The target was the divalent cation tolerance protein from Dokdonia, or possibly one domain of it. The binding site brought together both ends of the chain, two helices and an adjoining strand, with hydrophobic patches bordered by charged side chains.

Target sequence: MMLLNVVAHSAAQAREITIYLLENKFVAQASIGEKELYELNSDHELQGSKQYVIKGISKALLFDTINKKLRKKYQKRMPTLFAEPLIYMDFEQNKEFLERIVKV

The starting design was a 72-residue helical minibinder: SAAERERRRERGLFAEYLADQVAVKYLMGIVPKSSVDEILALVRRARDTGSEAEAERLEREVKALNRRLMAQ

Backbone model:
Amino acid sequence: MMLLNVVAHSAAQAREITIYLLENKFVAQASIGEKELYELNSDHELQGSKQYVIKGISKALLFDTINKKLRKKYQKRMPTLFAEPLIYMDFEQNKEFLERIVKV
Amino acid sequence: SAAERERRRERGLFAEYLADQVAVKYLMGIVPKSSVDEILALVRRARDTGSEAEAERLEREVKALNRRLMAQ
């Protein structure tokens, strides 16, 4: 299993991507988190901005497929996309998630 | 029968689970992408065959390949 991460450019894009992932059963479930990204500017002042992070539980087998489909759909508006491996998971939850995700 | 179809579905799901474990190791950089392609090809062949004996043989190959790759 993997935890899919999609950093969207806007809240609207985050909702659109989440719906797309769920409708195609590319994820068993997904959350949208708002985070504040902080950086120091050239004047050493703290600059903040909003970041919209989708986290979805999926099959590691699907990463390349999801990457290609999102790249095709969004092109120049491609969100940041990466995955974290899920090494251990509760055995009943793992079975339930695998059943909710598209067959590879 | 419904029971036979469900057992076949569950066996296919387990074989895919074994392939997904190898894909996790690929994401971790432990095994190459070719290992994922190899085990997934076996899973798909086992799913697509009309022969129960061939499906069982391929599923045993999936289990053996998973054990070898997961030991890395």
């Amino acid at each position: 299993m993997m935890l899919l991460n999609v950093v969207a450019h806007s809240a609207a894009q985050a909702r659109e991507i989440t719906i797309y992932l769920l409708e195609n059963k590319f994820v068993a479930q997904a959350s949208i988190g708002e985070k504040e990204l902080y950086e120091l500017n050239s004047d050493h002042e703290l600059q903040g901005s909003k970041q919209y992070v989708i986290k979805g539980i999926s099959k590691a087998l699907l990463f390349d497929t999801i990457n290609k489909k999102l790249r095709k759909k969004y092109q120049k508006r491609m969100p940041t996309l990466f995955a974290e491996p899920l090494i251990y998971m509760d055995f009943e939850q793992n079975k339930e998630f695998l059943e909710r995700i598209v067959k590879v | 029968s419904a029971a036979e179809r469900e057992r076949r579905r569950e066996r296919g799901l387990f074989a895919e689970y074994l392939a997904d474990q190898v894909a996790v190791k690929y994401l971790m950089g432990i095994v190459p992408k070719s290992s994922v392609d190899e085990i997934l090809a076996l899973v798909r062949r086992a799913r697509d065959t009309g022969s129960e004996a061939e499906a069982e043989r391929l599923e045993r190959e999936v289990k053996a390949l998973n054990r070898r790759l997961m030991a890395q």

All structures and binding outcomes here came from computed predictions, and none was measured.

The binder's first helix made most of the starting contacts. Its E16 formed a salt bridge with target K59, and its D20 hydrogen-bonded to the backbone of target M1, A60 and L61. Binder A19, A23 and L40 lay against target L61, while L27 and M28 covered a patch around target M2, P85 and I87. Each new design was made from, and compared with, the best one so far, called the reference. All mutations were in the binder.

Y17F/L27I/K33N/L40I produced much looser predicted binding than the starting reference. In that reference, binder Y17 had rested on target L98, L27 on M2 and A60, and L40 on L61 and V104, while K33 paired with target D64. The mutations removed a hydroxyl and a charge and put β-branched side chains at two helical contact positions. No reliable pose emerged, and the damage could not be assigned to any one change.

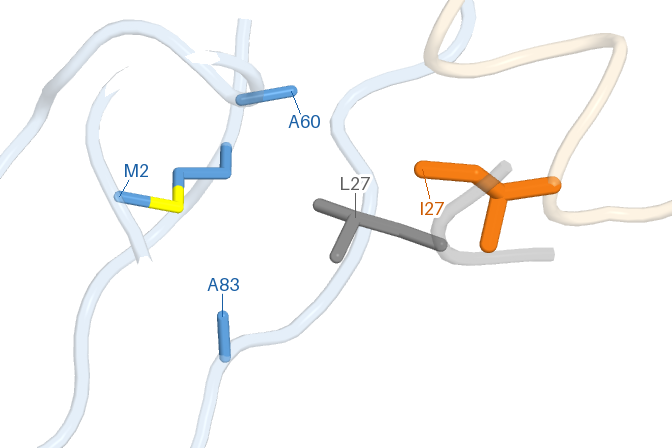
L27I is shown beside target M2, A60 and A83, with the old side chain in gray, the new one in orange and target residues in blue. Here and below, any dashes link polar atoms that lie close in one sampled model; the discussion ignores those that don't recur across predictions.

For A23S/R44I, predicted binding deteriorated sharply, and the model could not place the binder with confidence. Binder A23 had sat against target A60 and L61, a nonpolar spot that might accommodate a serine hydroxyl poorly. Binder R44 had donated a hydrogen bond to the backbone of target V104, which an isoleucine side chain cannot do. Either change could have been responsible.

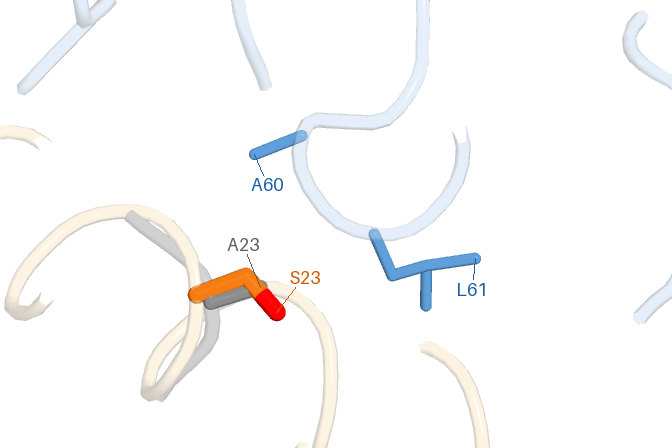
A23S is shown with target A60 and L61.

With E16R/R47W, the binder's modelled hold on the target loosened greatly, leaving no dependable pose. Binder E16 had paired with target K59 and hydrogen-bonded to the V104 backbone, so arginine presumably brought repulsion to a lysine-rich corner. Tryptophan removed the like-charge pairing of binder R47 with target K103, but added considerable bulk.

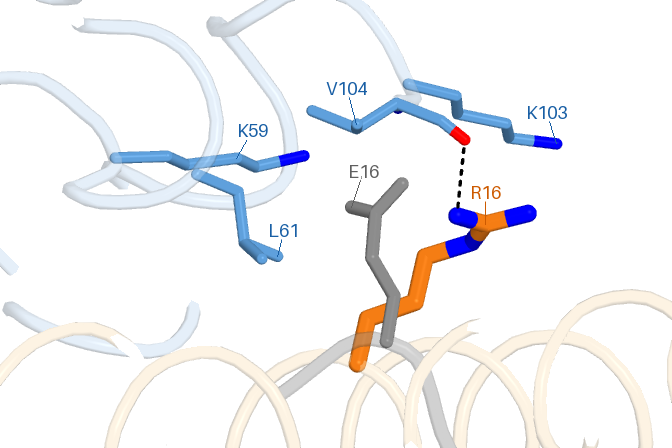
E16R is shown among target K59, L61, K103 and V104.

E16H/Y17F also gave far weaker predicted binding than the reference, with no trustworthy placement. Histidine is mostly neutral and could not be expected to replace the salt bridge from binder E16 to target K59. Phenylalanine kept the ring that had lain on target L98, making position 16 the likelier cause, though the two were not separated.

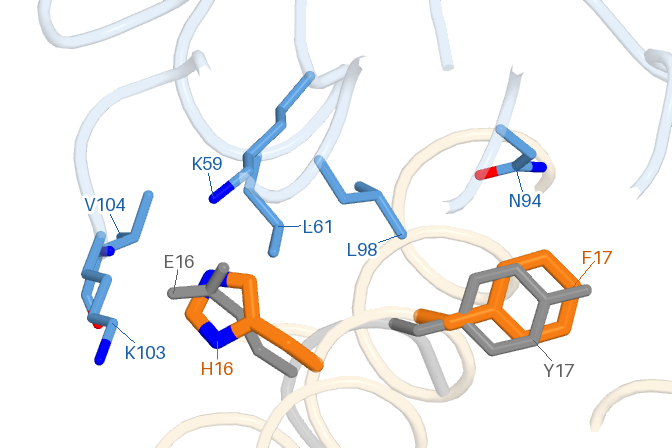
E16H and Y17F are shown with target K59, L61, N94, L98, K103 and V104.

For Y17Q/D20A, computed binding fell steeply and the pose became uncertain. Glutamine gave up the aromatic surface against target L98, and alanine removed the carboxylate that bonded to the backbone of target M1, A60 and L61. Target A60 and L61 lie at the start of a helix, where exposed backbone NH groups welcome an acceptor, so binder D20 probably acted as a cap.

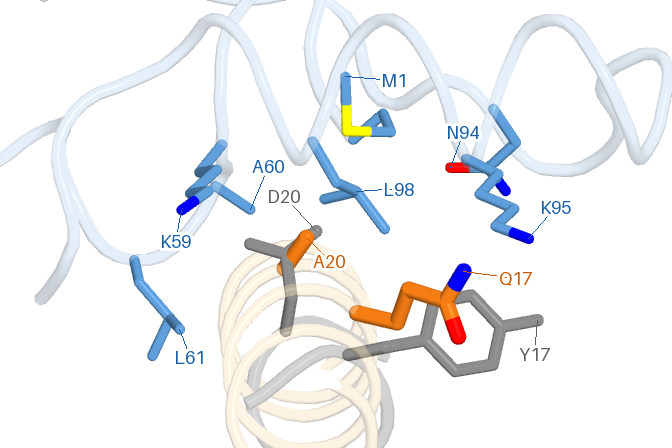
D20A and Y17Q, laid onto the reference pose, are shown with target M1, K59, A60, L61, N94, K95 and L98.

With D20L/K33R, the predicted hold slackened drastically, and no convincing complex formed. Arginine retained the charge that binder K33 had offered target D64. Leucine resembles aspartate in shape but cannot accept hydrogen bonds, so the likelier problem was leaving the target backbone opposite binder position 20 without a partner.

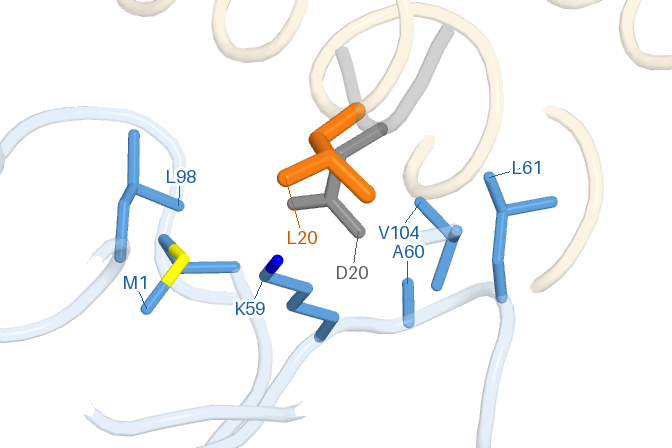
D20L is shown with target M1, K59, A60, L61, L98 and V104.

L40A/R47V produced much looser predicted binding, although a pose survived. Binder L40 had spanned target L61 and V104, whereas alanine only grazed L61. Valine at 47 no longer reached target K103. Binder E16 also lost its packing against target V104, and D20 its packing against A60, suggesting that the second helix had helped seat the first.

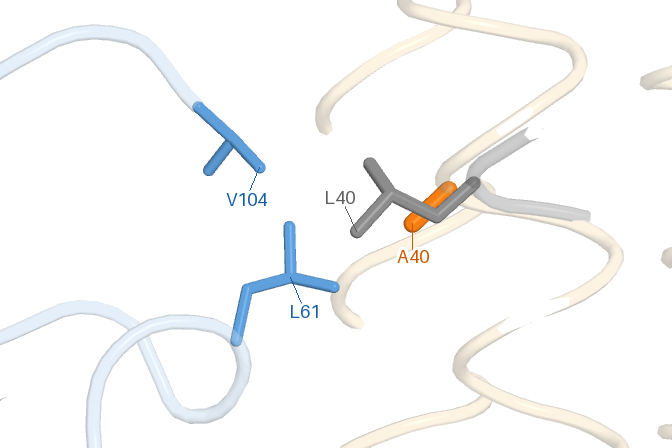
L40A is shown with target L61 and V104.

For A15L/A19L/L40E/A64R, predicted binding deteriorated. Binder L19 still touched target L61, but E40 kept only the contact with V104, and positions 15 and 64 stayed off the interface. Binder D20 gained packing on target M1 while losing it on K59 and A60, and E16 lost packing on K59. A new hydrogen bond from binder R47 to the target V104 backbone evidently did not compensate. Crowding or added charge near target L61 may have shifted the binder.

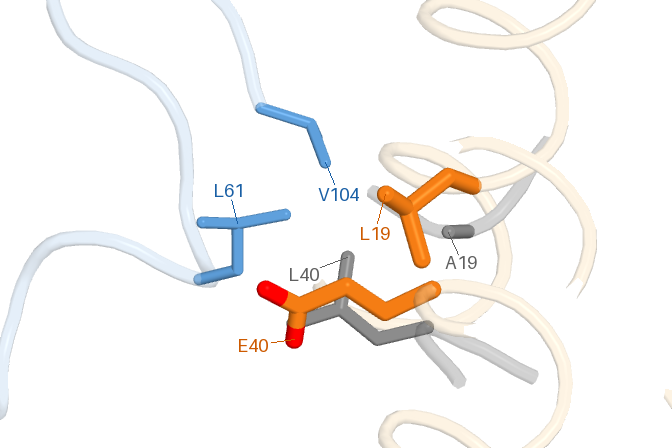
L40E and A19L are shown with target L61 and V104.

With Y26R/S34A, the modelled hold tightened, and this design became the reference. Binder Y26 had made no lasting contact, but R26 formed a salt bridge with target D64, while the bridge from binder K33 disappeared. The like-charge approach of binder R47 to target K103 also went, as did E16's packing on V104. Engaging D64 from the main binding helix was a plausible source of the gain, although alanine at 34, which made no contact, might have stabilized the second helix.

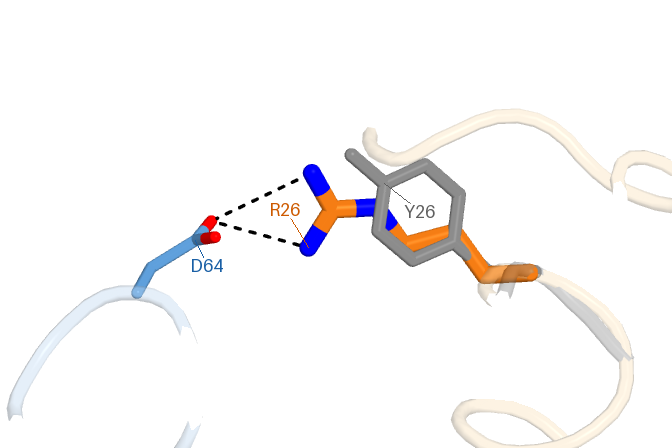
Y26R is shown with target D64.

A19F/D20V produced far looser predicted binding than the new reference, with no well-defined pose. Phenylalanine put a large ring where binder A19 had fitted against target L61, and valine removed the backbone hydrogen bonds of binder D20. Every nonpolar replacement of D20 had now accompanied a collapse, which fitted the capping interpretation, though each came with another mutation.

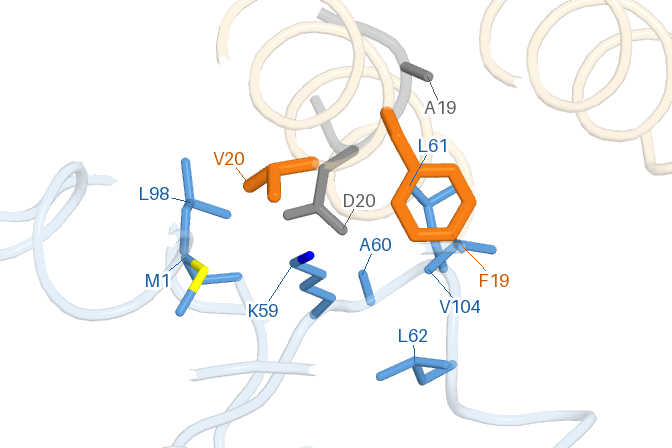
D20V and A19F, laid onto the reference pose, are shown with target M1, K59, A60, L61, L62, L98 and V104.

For R9Y/L27M, predicted binding improved, and both mutations were carried forward. Binder M27 kept leucine's contacts with target M2 and A60 and extended to A83, E84 and P85, probably because its longer, flexible chain could follow the strand's surface. Binder Y9 exchanged a salt bridge with target E99 for a hydrogen bond. Nearby, binder L13 gained packing on target K95, and E10 formed a salt bridge with that lysine while also nearing the like-charged E99. Either end of the helix could have supplied the benefit.

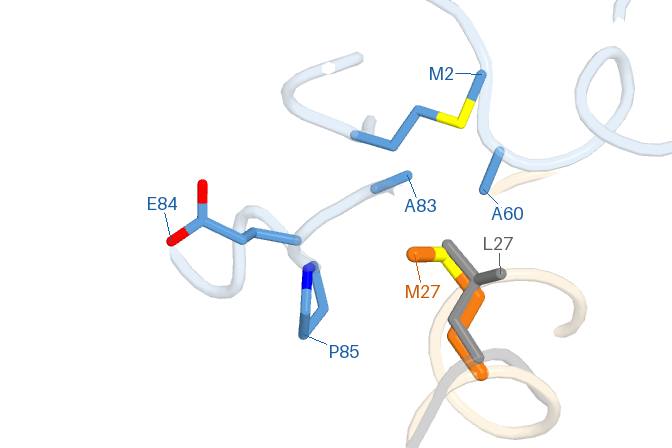
L27M is shown with target M2, A60, A83, E84 and P85.

With Y17E/N66H, the predicted hold was essentially unchanged, so the reference stayed. Binder Y17 had by then been lying against target N94 and L98. Glutamate kept the L98 contact and hydrogen-bonded to N94, while position 66 remained away from the target. Binder E16 regained packing on target V104, but the Y9 bond to target E99 and the L13 contact with K95 were lost, so gains and losses may have cancelled.

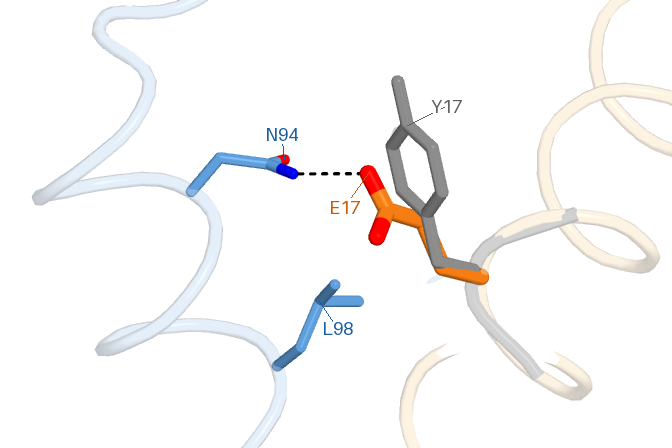
Y17E is shown with target N94 and L98.

Y17E/S35A/G50E/N66H produced tighter predicted binding and became the reference. Binder E17 again bonded to target N94 and lay on L98, this time without the losses nearby. Only S35A and G50E distinguished this design from the previous one, and neither position made steady contact with the target. The contacts therefore did not directly explain the gain, which may have reflected the binder's own fold or overall charge.

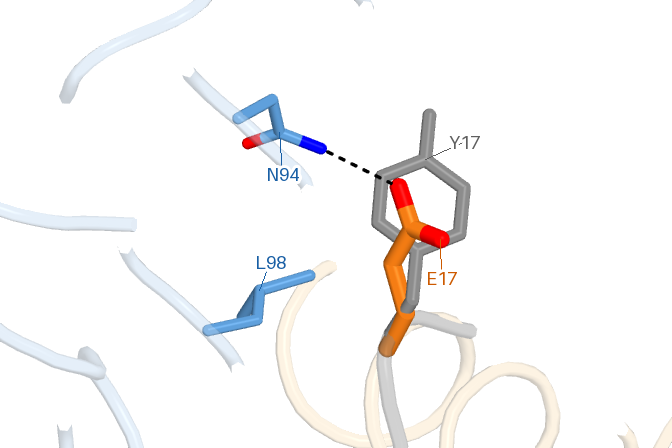
Y17E is shown in this design with target N94 and L98.

For E16D/V24Y, predicted binding deteriorated severely, and the binder found no secure placement. Aspartate kept the charge of binder E16 but was shorter, perhaps too short to reach both target K59 and the V104 backbone. Tyrosine was much larger than binder V24, which had sat against target M1, so crowding was an equally possible cause.

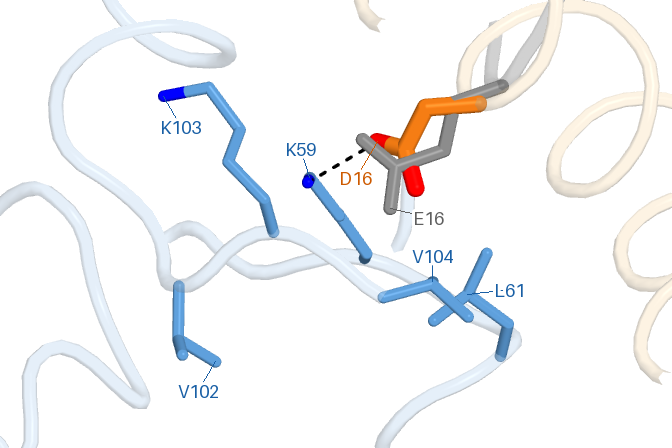
E16D is shown with target K59, L61, V102, K103 and V104.

With E4R/M28K, the computed hold loosened. Binder position 4 made no steady contact before or after. Binder M28 had covered target P85 and I87, but lysine merely brushed I87, consistent with a charged tip avoiding a hydrophobic patch. Binder M27 also lost its contact with target A60, and L13 its contact with K95.

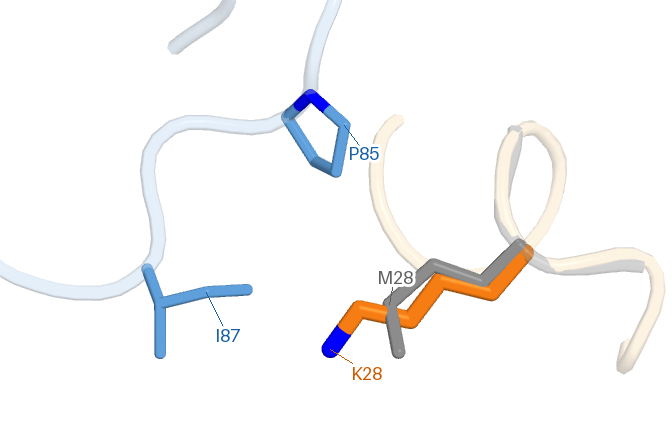
M28K is shown with target P85 and I87.

M27A/R47L produced much looser predicted binding than the reference. Alanine lost all of binder M27's packing across target M2, A60, A83, E84 and P85. Leucine at 47 removed the like-charge pairing with target K103, but also the packing against it. The broad surface given up at position 27 was probably the greater cost, though no design isolated it.

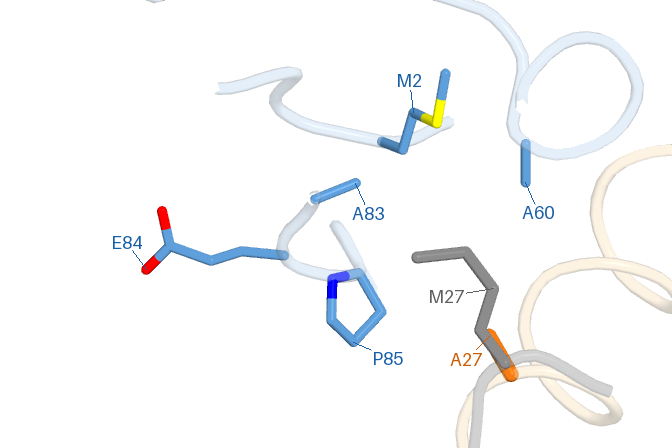
M27A is shown with target M2, A60, A83, E84 and P85.

The best design overall was R9Y/Y17E/Y26R/L27M/S34A/S35A/G50E/N66H, which had a confidently modelled interface and was predicted to bind far better than the start. Its sequence was: SAAERERRYERGLFAEELADQVAVKRMMGIVPKAAVDEILALVRRARDTESEAEAERLEREVKALHRRLMAQ

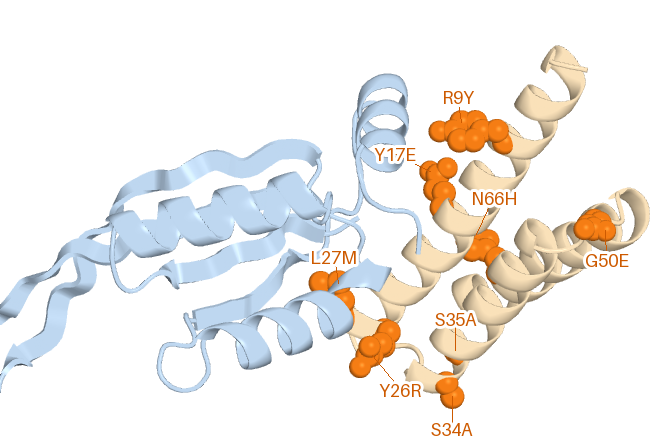
The whole final complex is shown with the target in pale blue, the binder in pale orange and the side chains that differ from the start as orange spheres.

Since mutations always came in groups, the preferences at single positions remained inferences. The predictions favored an acidic core on the binder's first helix, with D20 accepting hydrogen bonds from the target backbone at M1, A60 and L61, and E16 reaching target K59 and V104. Around that core they favored small nonpolar residues at binder 19, 23 and 24, leucine at 40 across target L61 and V104, and arginines at 44 and 47 beside the target's C-terminal end. Methionines at binder 27 and 28 suited the patch around target M2, P85 and I87, and arginine at 26 suited target D64. The edge near target N94, L98 and E99 was more tolerant, accepting tyrosine or glutamate at binder 17 and arginine or tyrosine at 9. The changes to avoid, by these predictions, were replacing E16 or D20, adding bulk opposite target M1 and L61, shrinking binder 27 or 40, and placing a charge on the hydrophobic contacts at 28 or 40.